Q: What is the target, and where does the binder sit?

A: It is the sulfur carrier subunit of molybdopterin synthase, from a hydrothermal vent metagenome. The site spans several strands, neighbouring loops and helical residues, and the C-terminal tail.

Q: Here is the target: MAIKILFFGILSSKTGTKETTAEVSGAATPLSDIIKELKERFPELPDGPFIYAVNEEQVATSHNIKDGDEIAIMPPFAGG

And the starting antibody Fv: VH: EVQLQESGPSLVKPSQTLSLTCSVTGVSIKFDDLNWIRKFPGNKFEYMGYIVYNIPFDYNPSLKSRISFTRDTSKNQFYLKLNSVTTEDTATYYCAILENYIWGAGTTVTVSS VL: DVVMTQSPVSLPVSLGDQASISCRSSQSLLDYFGDIQLHWFLQKPGQSPKLLIYKASNRASGVPDRFSGSGSGTDFTFKISRVEAEDLGVYFCFQSYSGPVTFGGGTKLEIK

Folding the sequences together gives this model.
């Protein structure tokens, strides 16, 4: 199952893309697992902190991800 | 071509709520940083904060108790509300997508009895 | 907040002169990836801000090559090699490295 991941601000610049996808392999996949996979795929990413949202709602990294979810990863300040 | 245009009242009485709209053409606002900035008489700019992915950020601490940002992606518009205005809120208000260095033309708001 | 100090406040010139404007930040604006988050814009009365230089030295699209920016660390310079009448207005620097965004006090370029 695929989920969409959006990179905002400086994260878009550092990853070279505004969006990517990831696979959800379990019924209870926390956002923290997705973030770990993204940091492995994009070693240029800063360590954070970041703001996370799913379907336009801010969430904690413990939030469980469902098929078709849209995840936004945002830096906490303007100008990216 | 991306364009931003501010609209709203040019005159607001003290204690009222200032409501401004930014209308955006040329790009969907869903993915952009949507900023509000104001310029006081005397060429002093003040950053007010931004909304991105429908989540507001970085409200200026001096405004935090009075200000809110919202957006409507179906209208491609985003909004500023500033409650309980005083004459010190008299300024030209700009909306901006700062990641792309794009500003609106500004709308001047006078707060006066 | 990052303090932006811009000088001079007013810069009278004759047409064809070189103009030079200074901007200093209270901290480095160089990010981890080597980008300097210092930018320059011009505002004429009744008009939107017009970006001239981004990331210290990059000329924005459509900006003539007589406009240039330089600098690193905390000291930045904006130059116009030959001032034309259309260049009159107020020039500002601003930083987007650290929130909130902050602005210089402006430099009014005017004909002597």
């Amino acid at each position: 199952m695929a989920i969409k991941i959006l990179f905002f601000g400086i994260l878009s610049s550092k990853t070279g893309t505004k969006e990517t996808t990831a696979e959800v392999s379990g019924a209870a996949t926390p956002l923290s697992d997705i973030i770990k996979e993204l940091k492995e795929r994009f070693p240029e990413l800063p360590d954070g902190p970041f703001i996370y949202a799913v379907n336009e709602e801010q969430v904690a990294t413990s939030h469980n991800i469902k098929d078709g979810d849209e995840i936004a990863i945002m830096p906490p300040f303007a100008g990216g | 071509e991306v364009q931003l245009q501010e609209s709203g009242p040019s005159l607001v009485k003290p204690s009222q709520t200032l409501s401004l709209t930014c209308s955006v053409t040329g790009v969907s606002i869903k993915f952009d940083d949507l900023n509000w900035i104001r310029k006081f008489p005397g060429n002093k700019f003040e950053y007010m904060g931004y909304i991105v992915y429908n989540i507001p950020f970085d409200y200026n601490p001096s405004l935090k108790s009075r200000i809110s940002f919202t957006r409507d992606t179906s209208k491609n518009q985003f909004y500023l509300k500033l409650n309980s205005v005083t004459t010190e809120d008299t300024a030209t208000y700009y909306c901006a997508i700062l990641e792309n260095y794009i500003w609106g033309a500004g709308t001047t708001v006078t707060v006066s009895s | 907040d990052v303090v932006m100090t811009q000088s001079p406040v007013s810069l009278p010139v004759s047409l064809g002169d070189q103009a030079s404007i200074s901007c200093r930040s209270s901290q480095s604006l160089l990010d981890y990836f080597g980008d300097i988050q210092l930018h320059w814009f011009l505002q004429k009365p009744g008009q939107s801000p017009k970006l001239l230089i981004y990331k210290a030295s990059n000329r924005a699209s459509g900006v003539p090559d007589r406009f240039s920016g330089s600098g690193s660390g905390t000291d930045f310079t904006f130059k116009i090699s030959r001032v034309e009448a259309e260049d009159l207005g107020v020039y500002f620097c601003f930083q987007s490295y650290s929130g909130p965004v902050t602005f210089g006090g402006g430099t009014k370029l005017e004909i002597k």

How are designs judged?

A: Every structure and binding verdict comes from prediction, not measurement. Each design is compared with the template, the best so far. Numbering is sequential along each chain; binder residues carry VH or VL, and all others are the target's.

Q: Should VH D58F go into the affinity-maturation round?

A: No; it is predicted to undermine binding. VH Asp58 in CDR-H2 rests against Phe77 in the target's tail, whereas phenylalanine finds no steady partner.

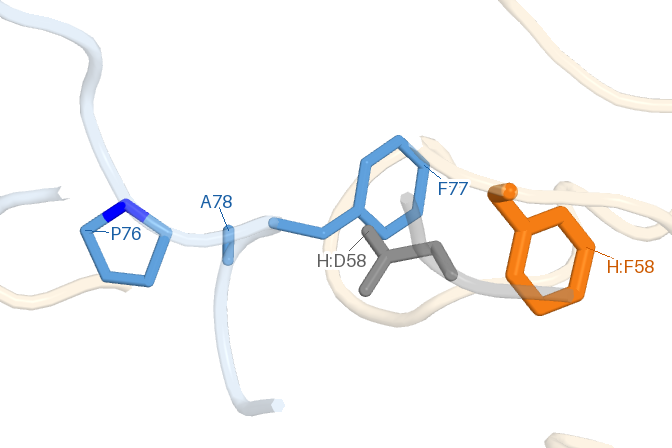
VH D58F near Phe77, with the old side chain gray, the new orange and target residues blue. Here and below, any dashes link polar atoms that lie close in one sampled model; the discussion ignores those that don't recur across predictions.

Q: True or false: with VH F31W/VL S98A, the binder no longer binds as well as the template.

A: False; predicted binding improves, making this the template. In CDR-H1, VH Trp31 keeps the Leu6 contact and adds Phe8 and Lys18, though VH Lys30 loses its salt bridge to Glu70. VL position 98 has no steady contact either way. The larger ring plausibly helps, but neither substitution is tested alone.

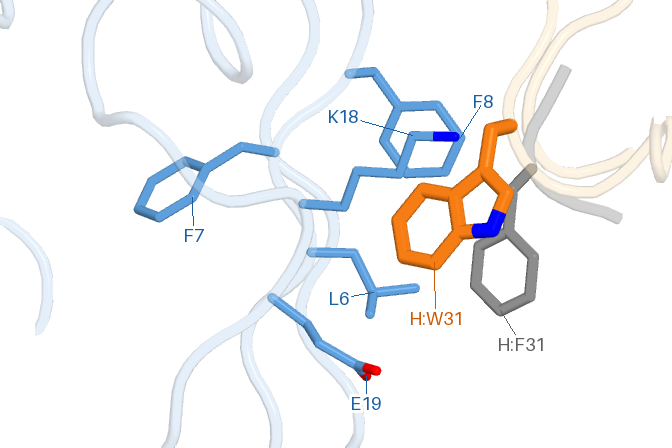
VH F31W beside Leu6, Phe8 and Lys18.

Q: Does VL K55M confer improved recognition of the target?

A: No, modelled recognition worsens. VL Lys55 in CDR-L2 grazes Gly80, and methionine loses that touch. A positive charge may suit the target's C-terminus.

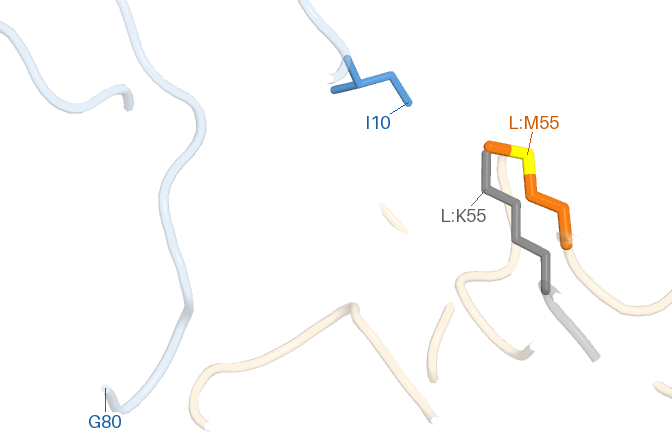
VL K55M near Ile10 and Gly80.

Q: Should VH Y101F/VL K55G go forward?

A: No; predicted binding falls sharply. VL Gly55 also gives up Gly80, while VH position 101 in CDR-H3 has no steady contact with either ring. The contacts do not explain so large a drop.

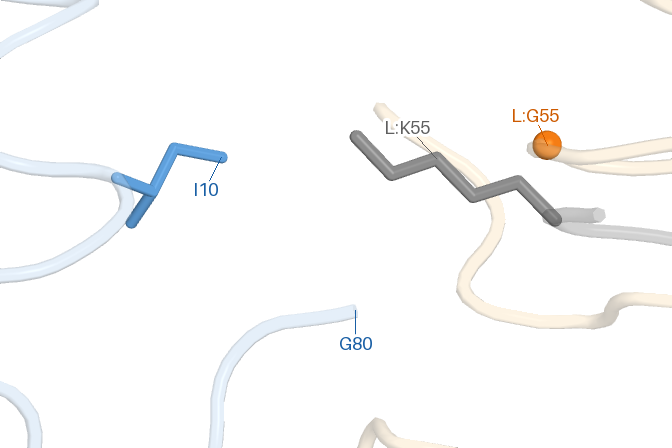
VL K55G near Ile10 and Gly80.

Q: True or false: VH I55L/VL Y32Q weakens binding.

A: True, as modelled. VH Leu55 in CDR-H2 trades Glu56 and Gln58 for Met74. VL Gln32 in CDR-L1 keeps a hydrogen bond to the Gly48 backbone but loses the ring's packing against Pro46, Gly48 and Pro49. Either loss could matter.

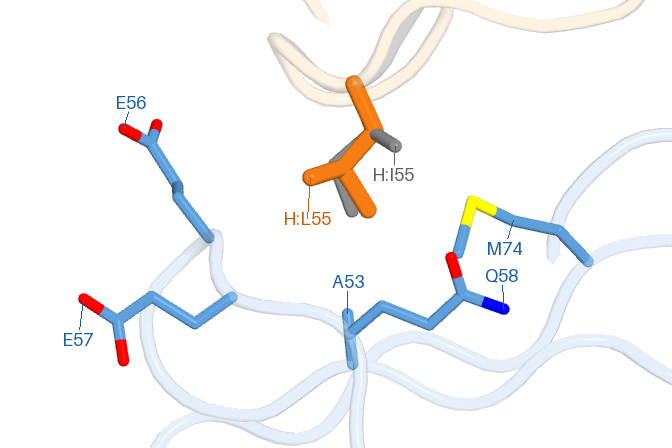
VH I55L among Glu56, Gln58 and Met74.

Q: Does VH Y53S/VL F33D improve recognition?

A: No, predicted recognition is far worse, and the binder cannot be placed reliably. In the template, VH Tyr53 in CDR-H2 lies against Leu6, Phe8, Ala53 and Ala72 and hydrogen-bonds to Glu70. VL Phe33 in CDR-L1 covers Ile10, Leu11, Lys14 and Pro46. Small polar replacements probably cannot cover these largely nonpolar patches.

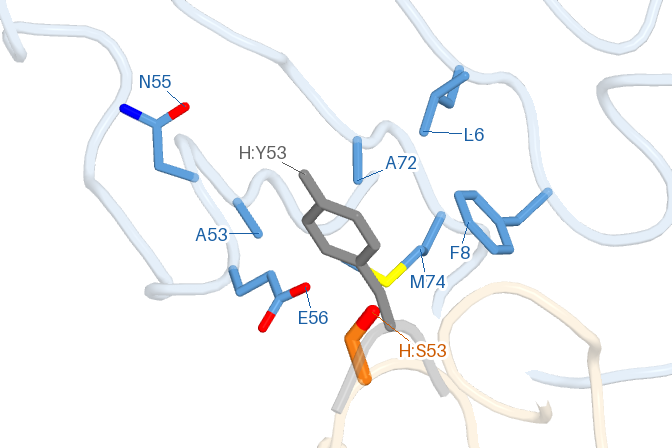
VH Y53S among Leu6, Phe8, Ala53 and Ala72.

Q: Does VH W31T/Y53E belong in the maturation round?

A: No; it is expected to undermine binding severely, and no dependable pose emerges. Both rings over Leu6 and Phe8 disappear, and the glutamate may repel Glu56 and Glu70.

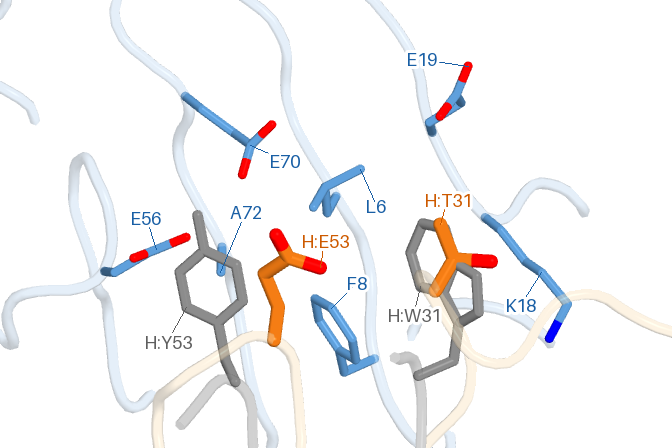
VH W31T/Y53E near Leu6, Phe8, Glu56 and Glu70.

Q: True or false: with VH Y50D/N54S, binding falls below the template's.

A: True, in the prediction. In CDR-H2, VH Asp50 loses tyrosine's contact with Ala78 and only brushes Phe77, while VH Ser54 adds a hydrogen bond to the Glu56 backbone. The binder shifts, and framework VH Arg71 loses its salt bridge to Glu56.

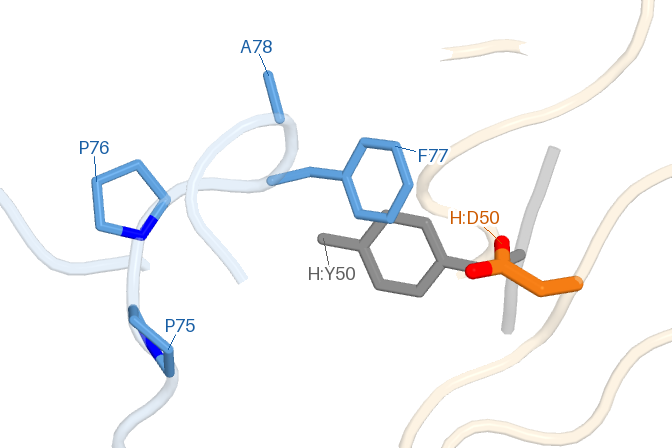
VH Y50D beside Phe77 and Ala78.

Q: Does VL F33Y confer better recognition?

A: No; computed recognition is about the same, so the template stays. Tyrosine keeps Ile10 and Pro46 but loses Leu11 and Lys14, suggesting that a ring against the first pair suffices.

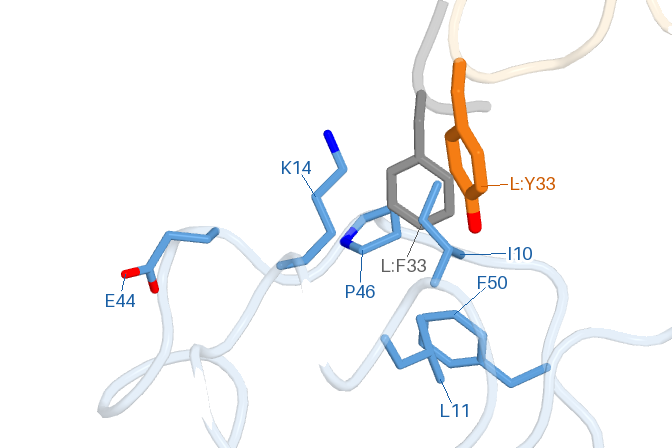
VL F33Y near Ile10, Leu11, Lys14 and Pro46.

Q: Should VH Y59D go into the maturation round?

A: Yes; it is predicted to boost binding and joins the template. Neither residue at this CDR-H2 position steadily touches the target. Elsewhere, VH Asp33 gains a hydrogen bond to the Gly79 backbone and VL Gln37 loses one to Gly80, so the contacts offer no clear explanation.

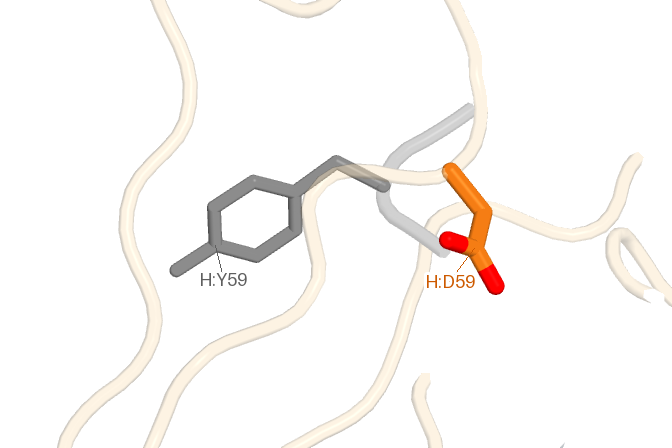
VH Y59D, with no target residue close enough to draw.

Q: True or false: VH W31Y leaves the binder weaker than the template.

A: True, it is expected to bind less well. Tyrosine retains Leu6 and Phe8 but loses Lys18, so tryptophan's broader surface seems useful.

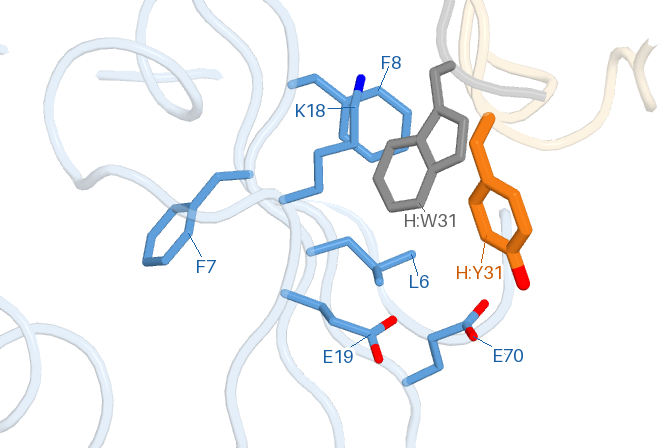
VH W31Y beside Leu6, Phe8 and Lys18.

Q: Does VH L98V improve recognition?

A: No, modelled recognition worsens greatly. VH Leu98 in CDR-H3 only skims Gly79, and valine actually sits against it, so target contacts do not explain the loss. The shorter, beta-branched side chain might disturb the loop.

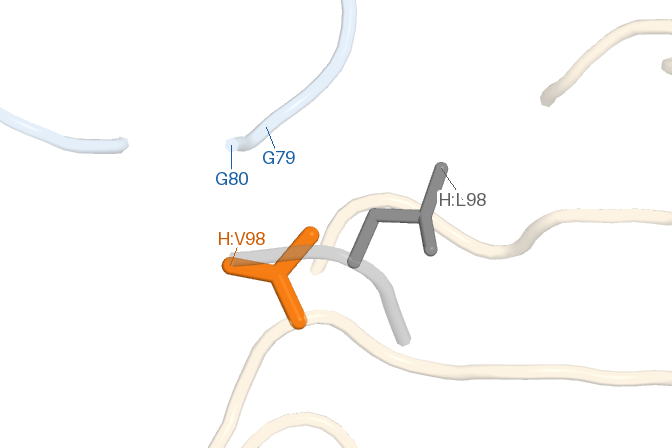
VH L98V near Gly79 and Gly80.

Q: Should VH N54R/E99L be carried forward?

A: No; predicted binding weakens. VH Arg54 forms a salt bridge with Glu56, and VH Leu99 in CDR-H3 adds Gly9 and Ile10. However, VH Arg71 and VH Ile55 both lose Glu56, so the new bridge may merely displace existing contacts.

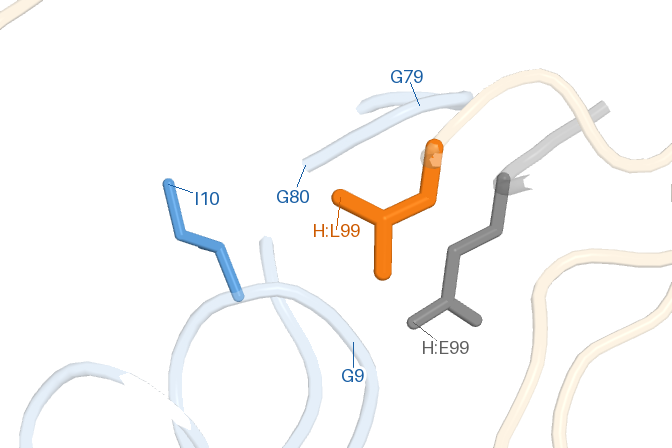
VH E99L near Gly9, Ile10 and Gly79.

Q: True or false: with VH F57L, the binder no longer binds as well.

A: True, by a large predicted margin. Both side chains at this CDR-H2 position touch Ile51, so a flat ring may fit there in a way leucine cannot. VH Asp33 also loses its bond to Gly79.

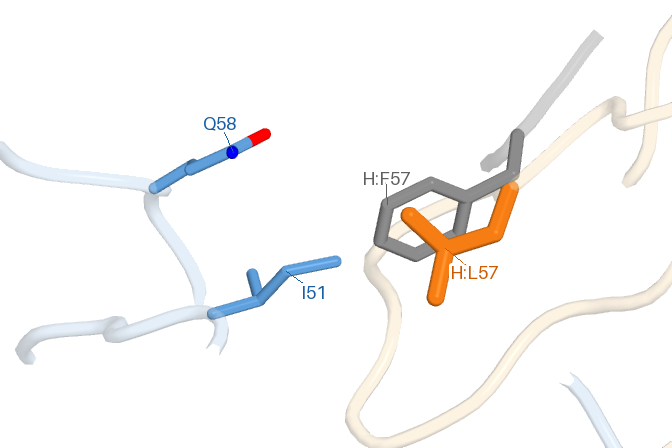
VH F57L beside Ile51 and Gln58.

Q: Does VH W31Q/F57L confer improved recognition?

A: No, computed recognition is much worse. VH Gln31 keeps Leu6 and Phe8 and hydrogen-bonds to the Lys18 backbone, while VH Leu57 still meets Ile51. VH F57L is already very costly alone, and glutamine does not rescue it.

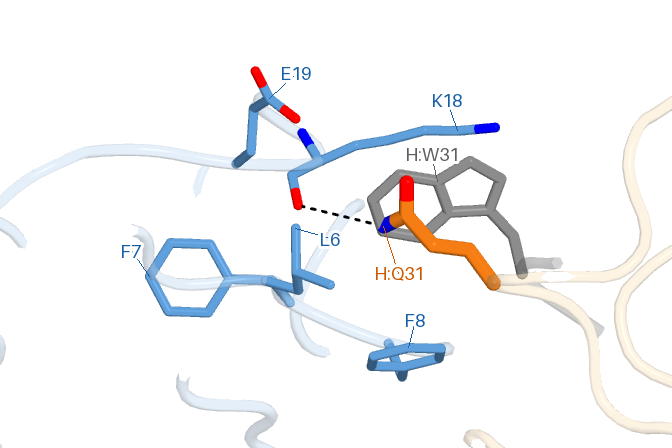
VH W31Q beside Leu6, Phe8 and Lys18.

Q: Should VH W31Y/VL F33P enter the maturation round?

A: No; it is expected to undermine binding. The binder moves, and VH Tyr31 hydrogen-bonds to Glu70 but leaves Phe8 and Lys18. VL Pro33 gives up Ile10, Lys14 and Pro46, so both patches lose aromatic cover.

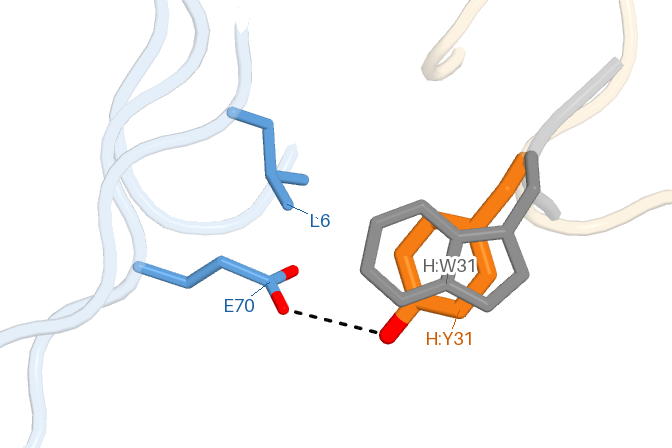
VH W31Y near Leu6 and Glu70, with the old binder laid onto the new pose.

Q: True or false: VH V52K weakens binding.

A: True, and greatly so in the prediction. Lysine contacts Phe8 and Met74 from CDR-H2, just as valine does. The likely cost is burying a charge against nonpolar side chains.

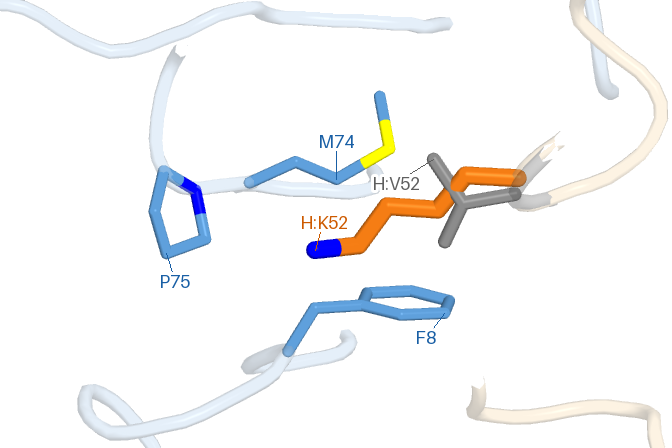
VH V52K beside Phe8 and Met74.

Q: Does VH D33Y improve recognition of the target?

A: Yes, predicted recognition improves, and this becomes the template. In CDR-H1, aspartate's hydrogen bond to the Gly79 backbone gives way to tyrosine's bond to the Pro75 backbone. The ring also lies against Pro75 and Phe77, which probably suits this nonpolar stretch of tail.

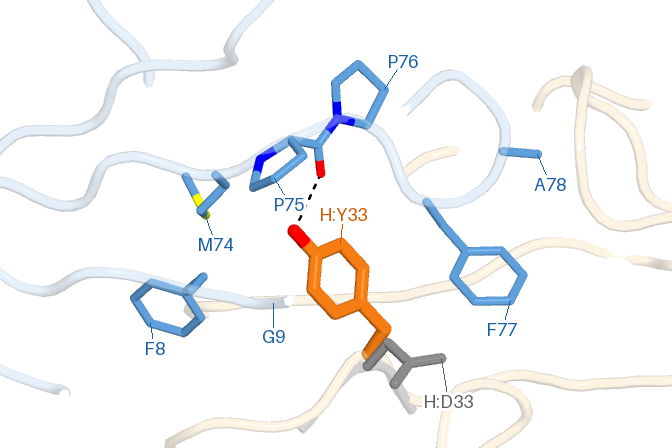
VH D33Y beside Pro75 and Phe77.

Q: Which design is best overall?

A: The one carrying VH F31W/D33Y/Y59D and VL S98A, with a confidently modelled interface and far better predicted binding than the start: VH: EVQLQESGPSLVKPSQTLSLTCSVTGVSIKWDYLNWIRKFPGNKFEYMGYIVYNIPFDDNPSLKSRISFTRDTSKNQFYLKLNSVTTEDTATYYCAILENYIWGAGTTVTVSS VL: DVVMTQSPVSLPVSLGDQASISCRSSQSLLDYFGDIQLHWFLQKPGQSPKLLIYKASNRASGVPDRFSGSGSGTDFTFKISRVEAEDLGVYFCFQSYAGPVTFGGGTKLEIK

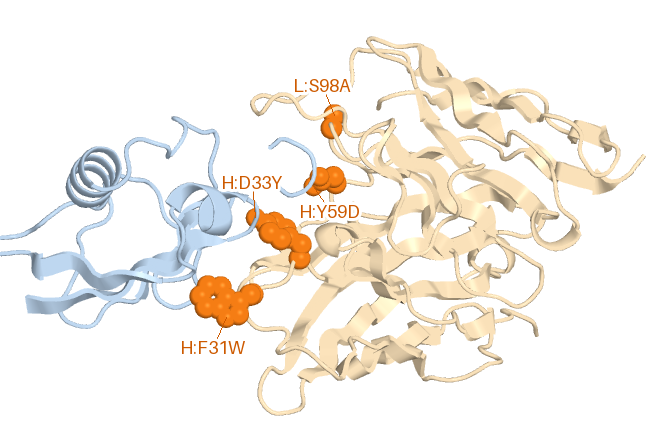
The final complex, with the target pale blue, the binder pale orange and substituted side chains as orange spheres.

Q: What does this target want from a binder?

A: The predictions favor aromatic cover over its nonpolar patches. VH Trp31 and VH Tyr53 share Leu6 and Phe8, small nonpolar VH Val52 meets Phe8 and Met74, and VH Phe57 covers Ile51. VH Tyr33 and VH Tyr50 hold the tail through packing and hydrogen bonds to its backbone, while VL position 33 takes phenylalanine or tyrosine against Ile10 and Pro46. The acidic edge pairs Glu70 with VH Tyr53 and Glu56 with VH Arg71.

They also favor VH Asp59, VH Leu98 and VL Lys55, for less evident reasons. They disfavor shrinking the interface rings, placing lysine at VH position 52, or adding contacts at the expense of those around Glu56.